Client: The target is a trehalase-like N-terminal domain-containing protein from Bacteroidales, possibly just one domain of it.

Target sequence: MDNLDYGVVGNCKTAALISKEGSIDWLCFPVFDSPSVFSKLLDNDKGGSFSFIVSDGYRITQNYFKETNILGTRFASDEGVFEVLDFMPRYKTREDEYYIPSEIYRYVRLIEGKPRFRINYTPVMCII

Starting binder: QDRPRVRLTLSIERRDGRRFRVIRRIDFEPSLGSPAQPELLEFRNDDDEPVDRLRFDVTYIDDDGNEVSQLIPPIKVFEDEDDLRRRRR

Structure prediction before any mutation:
């Protein structure tokens, strides 16, 4: 049984698809039909991703912050707890104007103890 | 229009009061058929250089060599972790 429960974080021009383990497995910039920069969702071996690598003792849960487009992924173990908050910025510059940069922020918050992780950052972009 | 040049940037940042400071920057400009290499980073709570924020951005460079709009960041909907905590609860 395939599980396609991906969290979505977007800026109204594009979006990142984030796995239940906090891995960005799909993202295009600046718009959704641009070349992908992470595409593990479609090519597990060669597509690239942006993820947090934790030991087997971590339990991972994921929730949106209430009334926001911010996705929180919580990593909890006996040694500690941290949370990753994902969002894409969108700035209002004038009454009818927005600046929508091709950016995604991943905040790492220490909740408890001394959690450990490694970061996999593997962008793969095919420019035809 | 021909292929624009693209720069992928990962900024690894540490909290400094109400701001974030870049402690490491990884730039990559893909070319035709040039795959990225994995970057494996270890973060620990008691390291001298903890990681508090990861910022990934893409900059397009036009035919004249100008960067396409990654202007100086303005004020965001929320600007720090305290604002995020207020919204969490």
């Amino acid at each position: 049984m395939d599980n396609l429960d991906y969290g979505v974080v977007g800026n109204c021009k594009t979006a990142a698809l984030i796995s239940k383990e906090g891995s960005i497995d799909w993202l295009c910039f600046p718009v959704f039909d641009s070349p992908s920069v992470f595409s593990k969702l479609l090519d597990n071996d060669k597509g690239g991703s942006f993820s947090f690598i934790v030991s087997d003792g971590y339990r991972i849960t994921q929730n949106y912050f209430k009334e926001t487009n911010i996705l929180g992924t919580r990593f909890a173990s006996d040694e500690g707890v941290f949370e990753v908050l994902d969002f894409m910025p969108r700035y209002k510059t004038r009454e009818d104007e927005y600046y929508i940069p091709s950016e995604i922020y991943r905040y790492v918050r220490l909740i408890e103890g001394k959690p450990r992780f490694r970061i996999n950052y593997t962008p793969v972009m095919c420019i035809i | 229009q021909d292929r624009p040049r693209v720069r992928l940037t990962l900024s690894i940042e540490r909290r400094d009061g109400r701001r974030f400071r870049v402690i490491r920057r990884i730039d990559f400009e893909p070319s035709l058929g040039s795959p990225a290499q994995p970057e494996l980073l270890e973060f620990r709570n008691d390291d001298d250089e903890p990681v508090d924020r990861l910022r990934f951005d893409v900059t397009y460079i036009d035919d004249d060599g100008n960067e396409v709009s990654q202007l100086i960041p303005p004020i965001k909907v929320f600007e720090d972790e305290d604002d995020l905590r207020r919204r969490r609860r």

Consultant: All structures and binding effects here are computed, and only experiments could confirm them.

Client: What happens with L41W, L54A and Q70F in the binder?

Consultant: The combination is predicted to be very harmful, so the starting binder remains the incumbent, our best design so far. In it, strand residue L54 nestles against target F50, F52, R106 and I119, while L41 lies against target I119. Alanine may be too short or tryptophan too bulky, but the variant has no reliable pose to check.

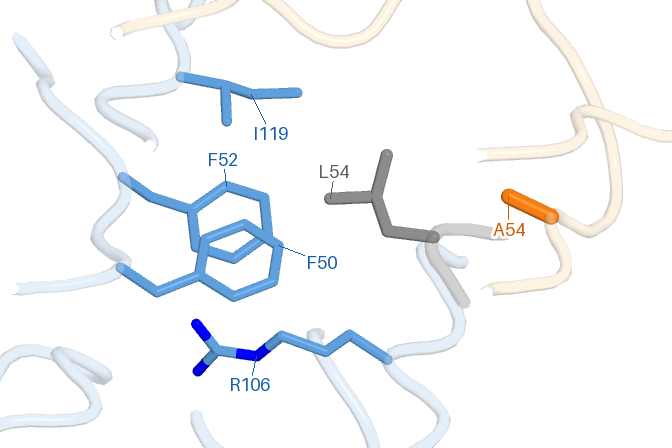
L54A, overlaid on the earlier pose beside target F50, F52, R106 and I119, with the old side chain gray, the new one orange and target residues blue. Here and below, any dashes link polar atoms that lie close in one sampled model; the text goes by what most predictions agree on, which may be fewer bonds.

Client: What about L32P, D52L and I75P?

Consultant: These are predicted to be helpful and give us a new incumbent. L52 keeps the backbone hydrogen bond to target V108 while removing a charge beside that nonpolar residue. Loop residue P75 gains contact with target T93 and Y99, and P32 holds target I127 but lets go of I128. No single change can take the credit.

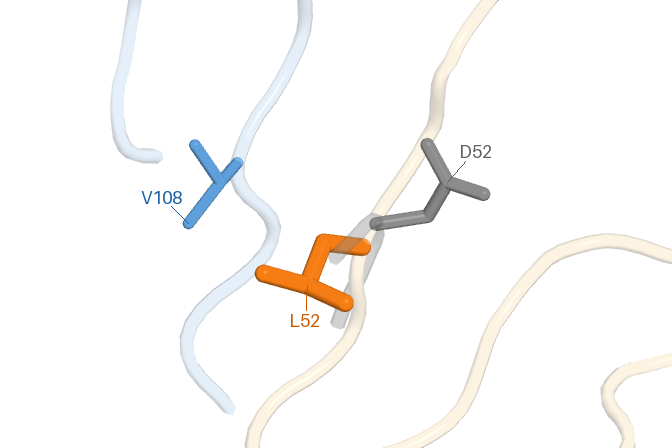
D52L beside target V108.

Client: And R53L, L54F and R87Y?

Consultant: The prediction is strongly harmful. L53 still lies against target Y105 and Y107 but loses the hydrogen bond to Y107. F54 keeps leucine's partners, and the binder's helix residue Y87 reaches target I70, F87 and P89. Binder R3 also loses its bond to target I128, yet these differences hardly explain so large a drop.

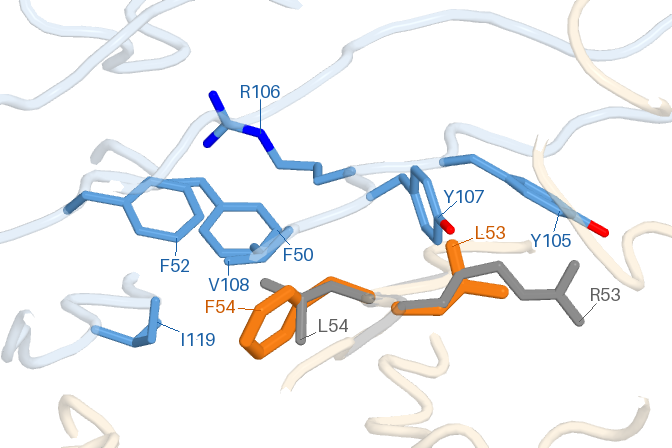
L54F and R53L with target F50, F52, Y105, R106, Y107, V108 and I119.

Client: How do L40V and N45V fare?

Consultant: The pair is predicted to be helpful and becomes the incumbent. V40 touches target R118 as leucine did. In the binder's loop, N45 contacted target K114 and hydrogen-bonded to the P115 backbone, whereas V45 settles against V108 and L110. Matching nonpolar side chains plausibly helps, though neither change appears alone.

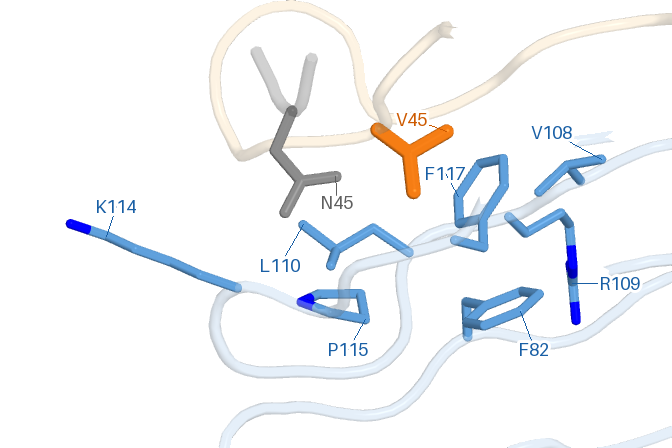
N45V among target V108, L110, K114, P115 and their neighbors.

Client: What do E39Q, L71I and R87Y do?

Consultant: They are predicted to be harmless, with no gain to carry forward. Q39 rests less on target Y121 but preserves their backbone hydrogen bond, which needs no particular side chain. Binder position 71 stays off the target, and Y87 picks up target P89 and R90.

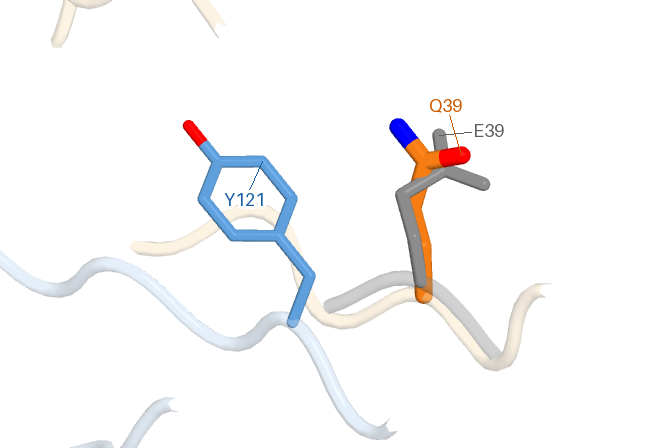
E39Q beside target Y121.

Client: Suppose we make F43H and R53V?

Consultant: That is predicted to be harmless, and the incumbent stays. Binder position 43 only grazes target F117 either way. V53 keeps contact with target Y105 and Y107 without arginine's hydrogen bond, suggesting that bond is dispensable.

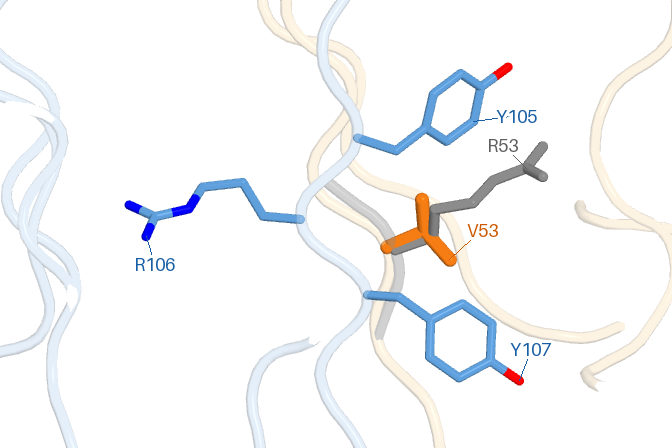
R53V with target Y105, R106 and Y107.

Client: What about Q37I, P50L and F56I?

Consultant: Together they are predicted to be very harmful. The pose shifts, and binder positions 37 and 50 lose backbone bonds to target P123 and L110, respectively. Strand residue F56 filled a hydrophobic patch of target L27, F29, V37, F38, I104 and Y121. Isoleucine gains target F50 but misses L27 and V37, perhaps lacking the ring's reach. Any of the three could contribute.

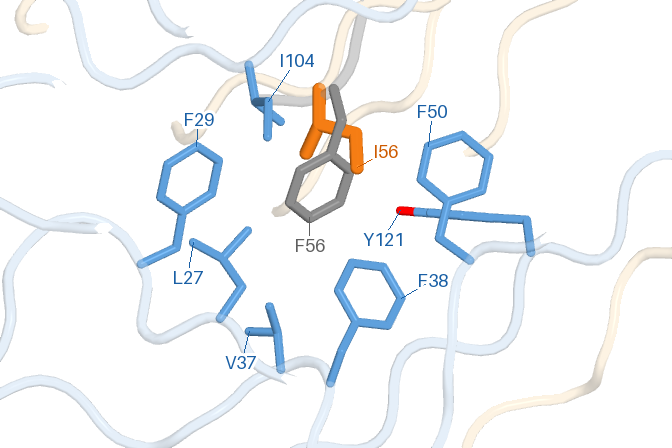
F56I among target L27, F29, V37, F38, F50, I104 and Y121.

Client: And V6A, F43V and R53K?

Consultant: This design is predicted to be harmless, leaving the incumbent in place. A6 still touches target M125, and V43 meets target F117 and I119. K53 lies along target Y105 and Y107, again with no hydrogen bond to the latter.

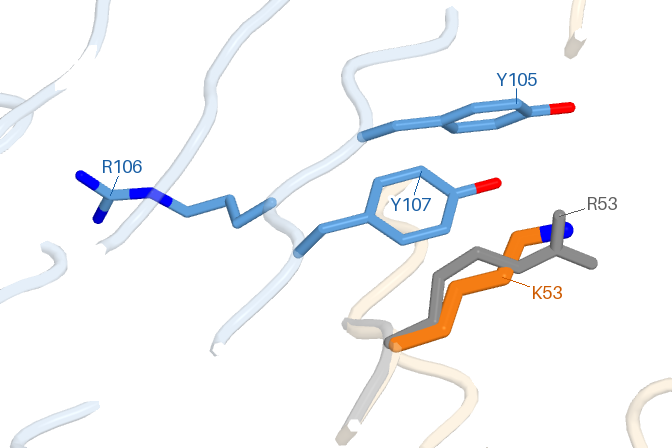
R53K with target Y105, R106 and Y107.

Client: How about L10I, E42Q and D57S?

Consultant: They come out as harmless in the predictions. I10 retains target F50 and Y121, and Q42 retains target R118. S57 removes a negative charge beside target E103, which now forms a salt bridge with binder R55. That looks like better electrostatics, but the design does not overtake the incumbent.

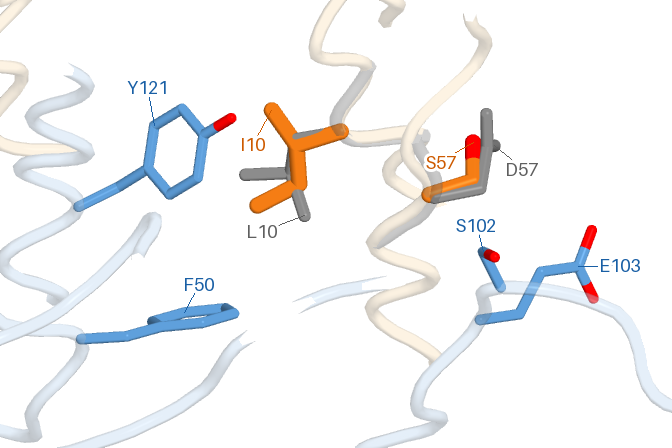
L10I and D57S with target F50, S102, E103 and Y121.

Client: What follows from D47R, P50L and S69G?

Consultant: The set is predicted to be harmful. Binder positions 47 and 69 had only marginal contacts. The pose moves, and L50 bonds to the backbone of target V108 instead of L110, displacing binder L52. Proline's rigidity may hold this loop in register, since both designs containing P50L shift, though each carries other changes.

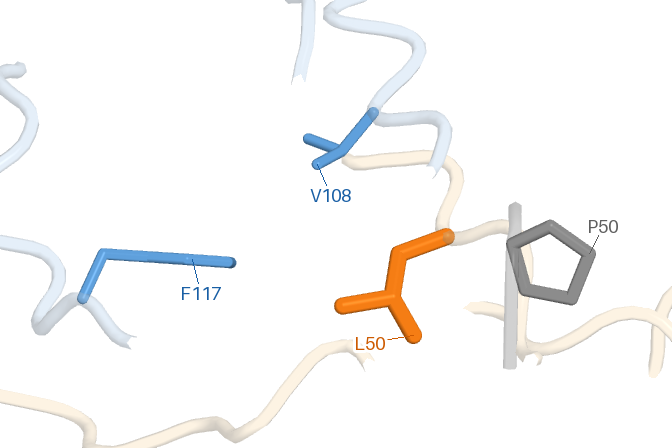
P50L near target V108 and F117, with the old binder overlaid on the new pose.

Client: What if R53L and L54F come with D57S?

Consultant: This time they are predicted to be harmless, though not worth keeping. L53 stays on target Y105 and Y107, F54 adds target F117 to leucine's contacts, and S57 removes the like charge near target E103. So phenylalanine can fit. Both the third change and the incumbent differ from the earlier design with this pair, leaving that drop unexplained.

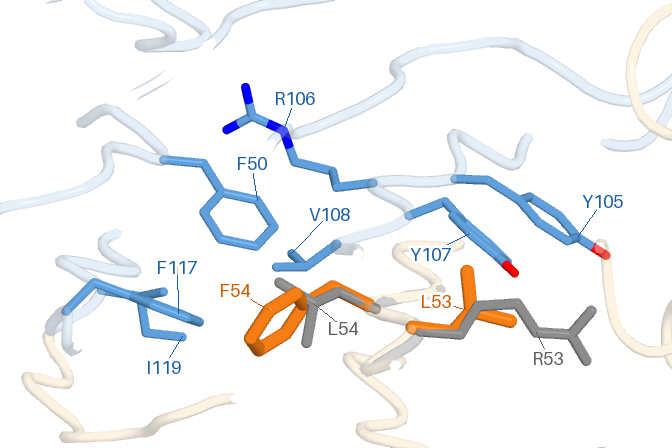
L54F and R53L with target F50, Y105, R106, Y107, V108, F117 and I119.

Client: And E42D with R89Q?

Consultant: Both together are predicted to be harmless. D42 turns a simple contact with target R118 into a salt bridge, while binder position 89 has no lasting target contact. The charge pair brings no evident gain, so the incumbent stands.

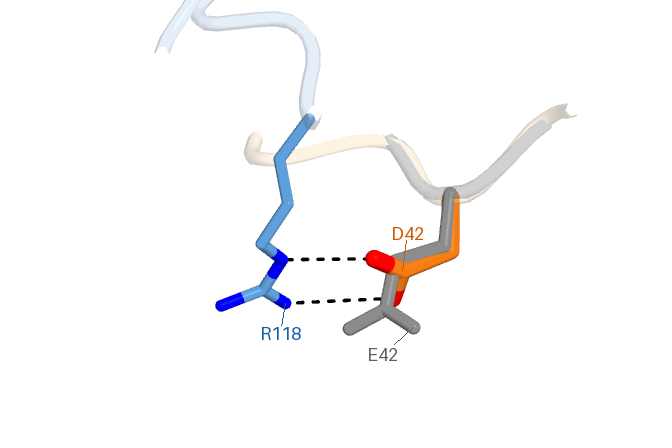
E42D beside target R118.

Client: What do L8I, D46E and L54Q do?

Consultant: They are predicted to be harmless and are not adopted. I8 keeps only target M125, and E46 still just brushes target L110. Q54 loses target F52, V108 and I119 but retains F50 and the backbone bond to R106. A polar side chain can evidently serve here, perhaps because it is long enough.

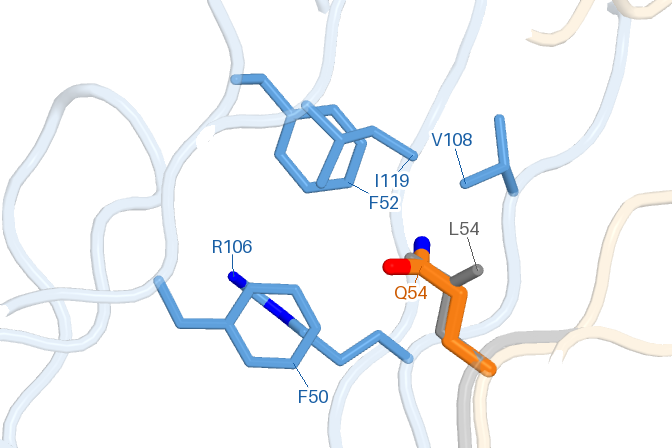
L54Q among target F50, F52, R106, V108 and I119.

Client: How about E39W, L52M and F56N?

Consultant: The predicted effect is harmful. W39 keeps its contacts with target Y121, and M52 adds side-chain contact with target V108 and F117. N56 gains a hydrogen bond to target Y121 but stops covering L27, V37, F38 and I104, and the pose shifts. As with isoleucine, incomplete filling of that patch is a likely, though unisolated, cause.

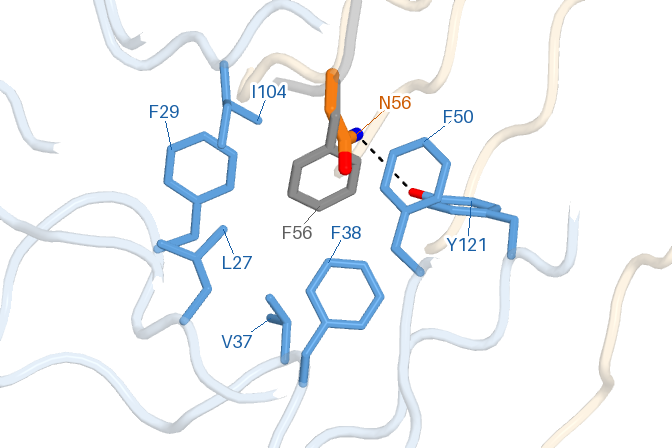
F56N among target L27, F29, V37, F38, F50, I104 and Y121.

Client: What about F78I and R88L?

Consultant: These are predicted to be harmless. Neither binder position touched the target consistently before. Now both reach target F87, and L88 also meets target I70, but this extra nonpolar contact does not unseat the incumbent.

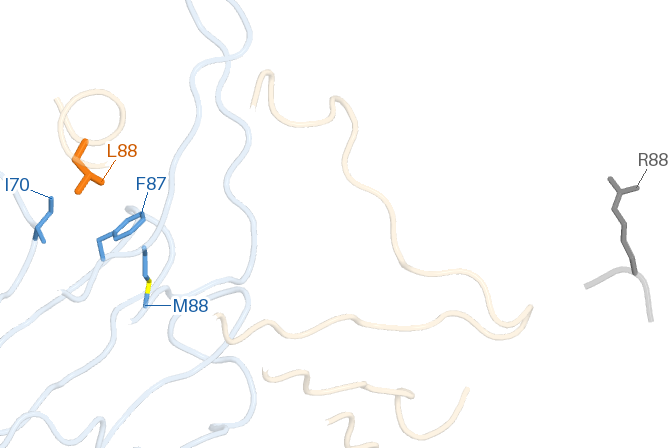
R88L near target I70, F87 and M88, with the old binder overlaid on the new pose.

Client: And L52V with R87Y?

Consultant: The pair is predicted to be harmless, with no advantage. V52 keeps the backbone bond to target V108 and adds side-chain contact there, while binder Y87 finds no stable partner.

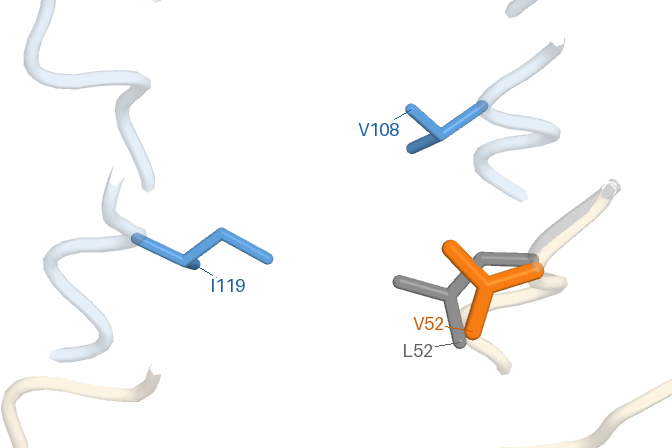
L52V with target V108 and I119.

Client: Which design is best overall?

Consultant: The incumbent carrying L32P, L40V, N45V, D52L and I75P. It is predicted to be far better than the start, with a confidently modelled interface.

Final binder: QDRPRVRLTLSIERRDGRRFRVIRRIDFEPSPGSPAQPEVLEFRVDDDEPVLRLRFDVTYIDDDGNEVSQLIPPPKVFEDEDDLRRRRR

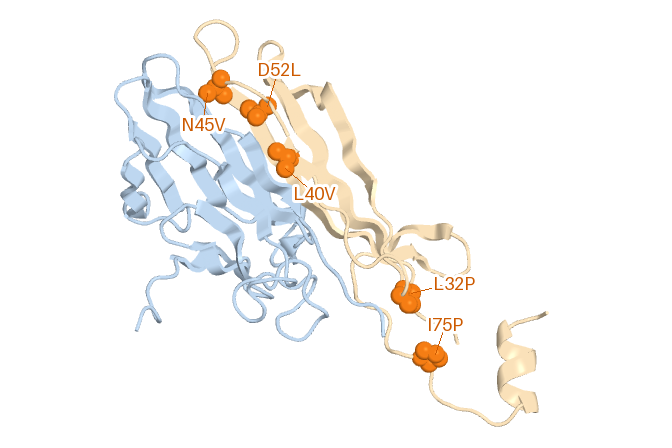
The final complex, with the target pale blue, the binder pale orange and side chains differing from the start as orange spheres.

Client: What does this target want from a binder?

Consultant: The predictions favor two strands paired with the target's backbone: binder 39 and 41 with target Y121 and I119, and binder 52 to 58 with target V108 back to S102. They favor phenylalanine at binder 56 for the hydrophobic patch, leucine or another sizeable side chain at 54, nonpolar residues at 45 and 52, and proline at 50. Nonpolar residues at binder 6, 8 and 10 cover target M125, P123 and Y121, while 42, 53 and 57 tolerate variety.

Changes usually come in groups, so blame is uncertain, but the predictions argue against shrinking binder 56, replacing P50, or combining alanine at 54 with tryptophan at 41. Extra salt bridges and contacts from the binder's tail bring no predicted gain.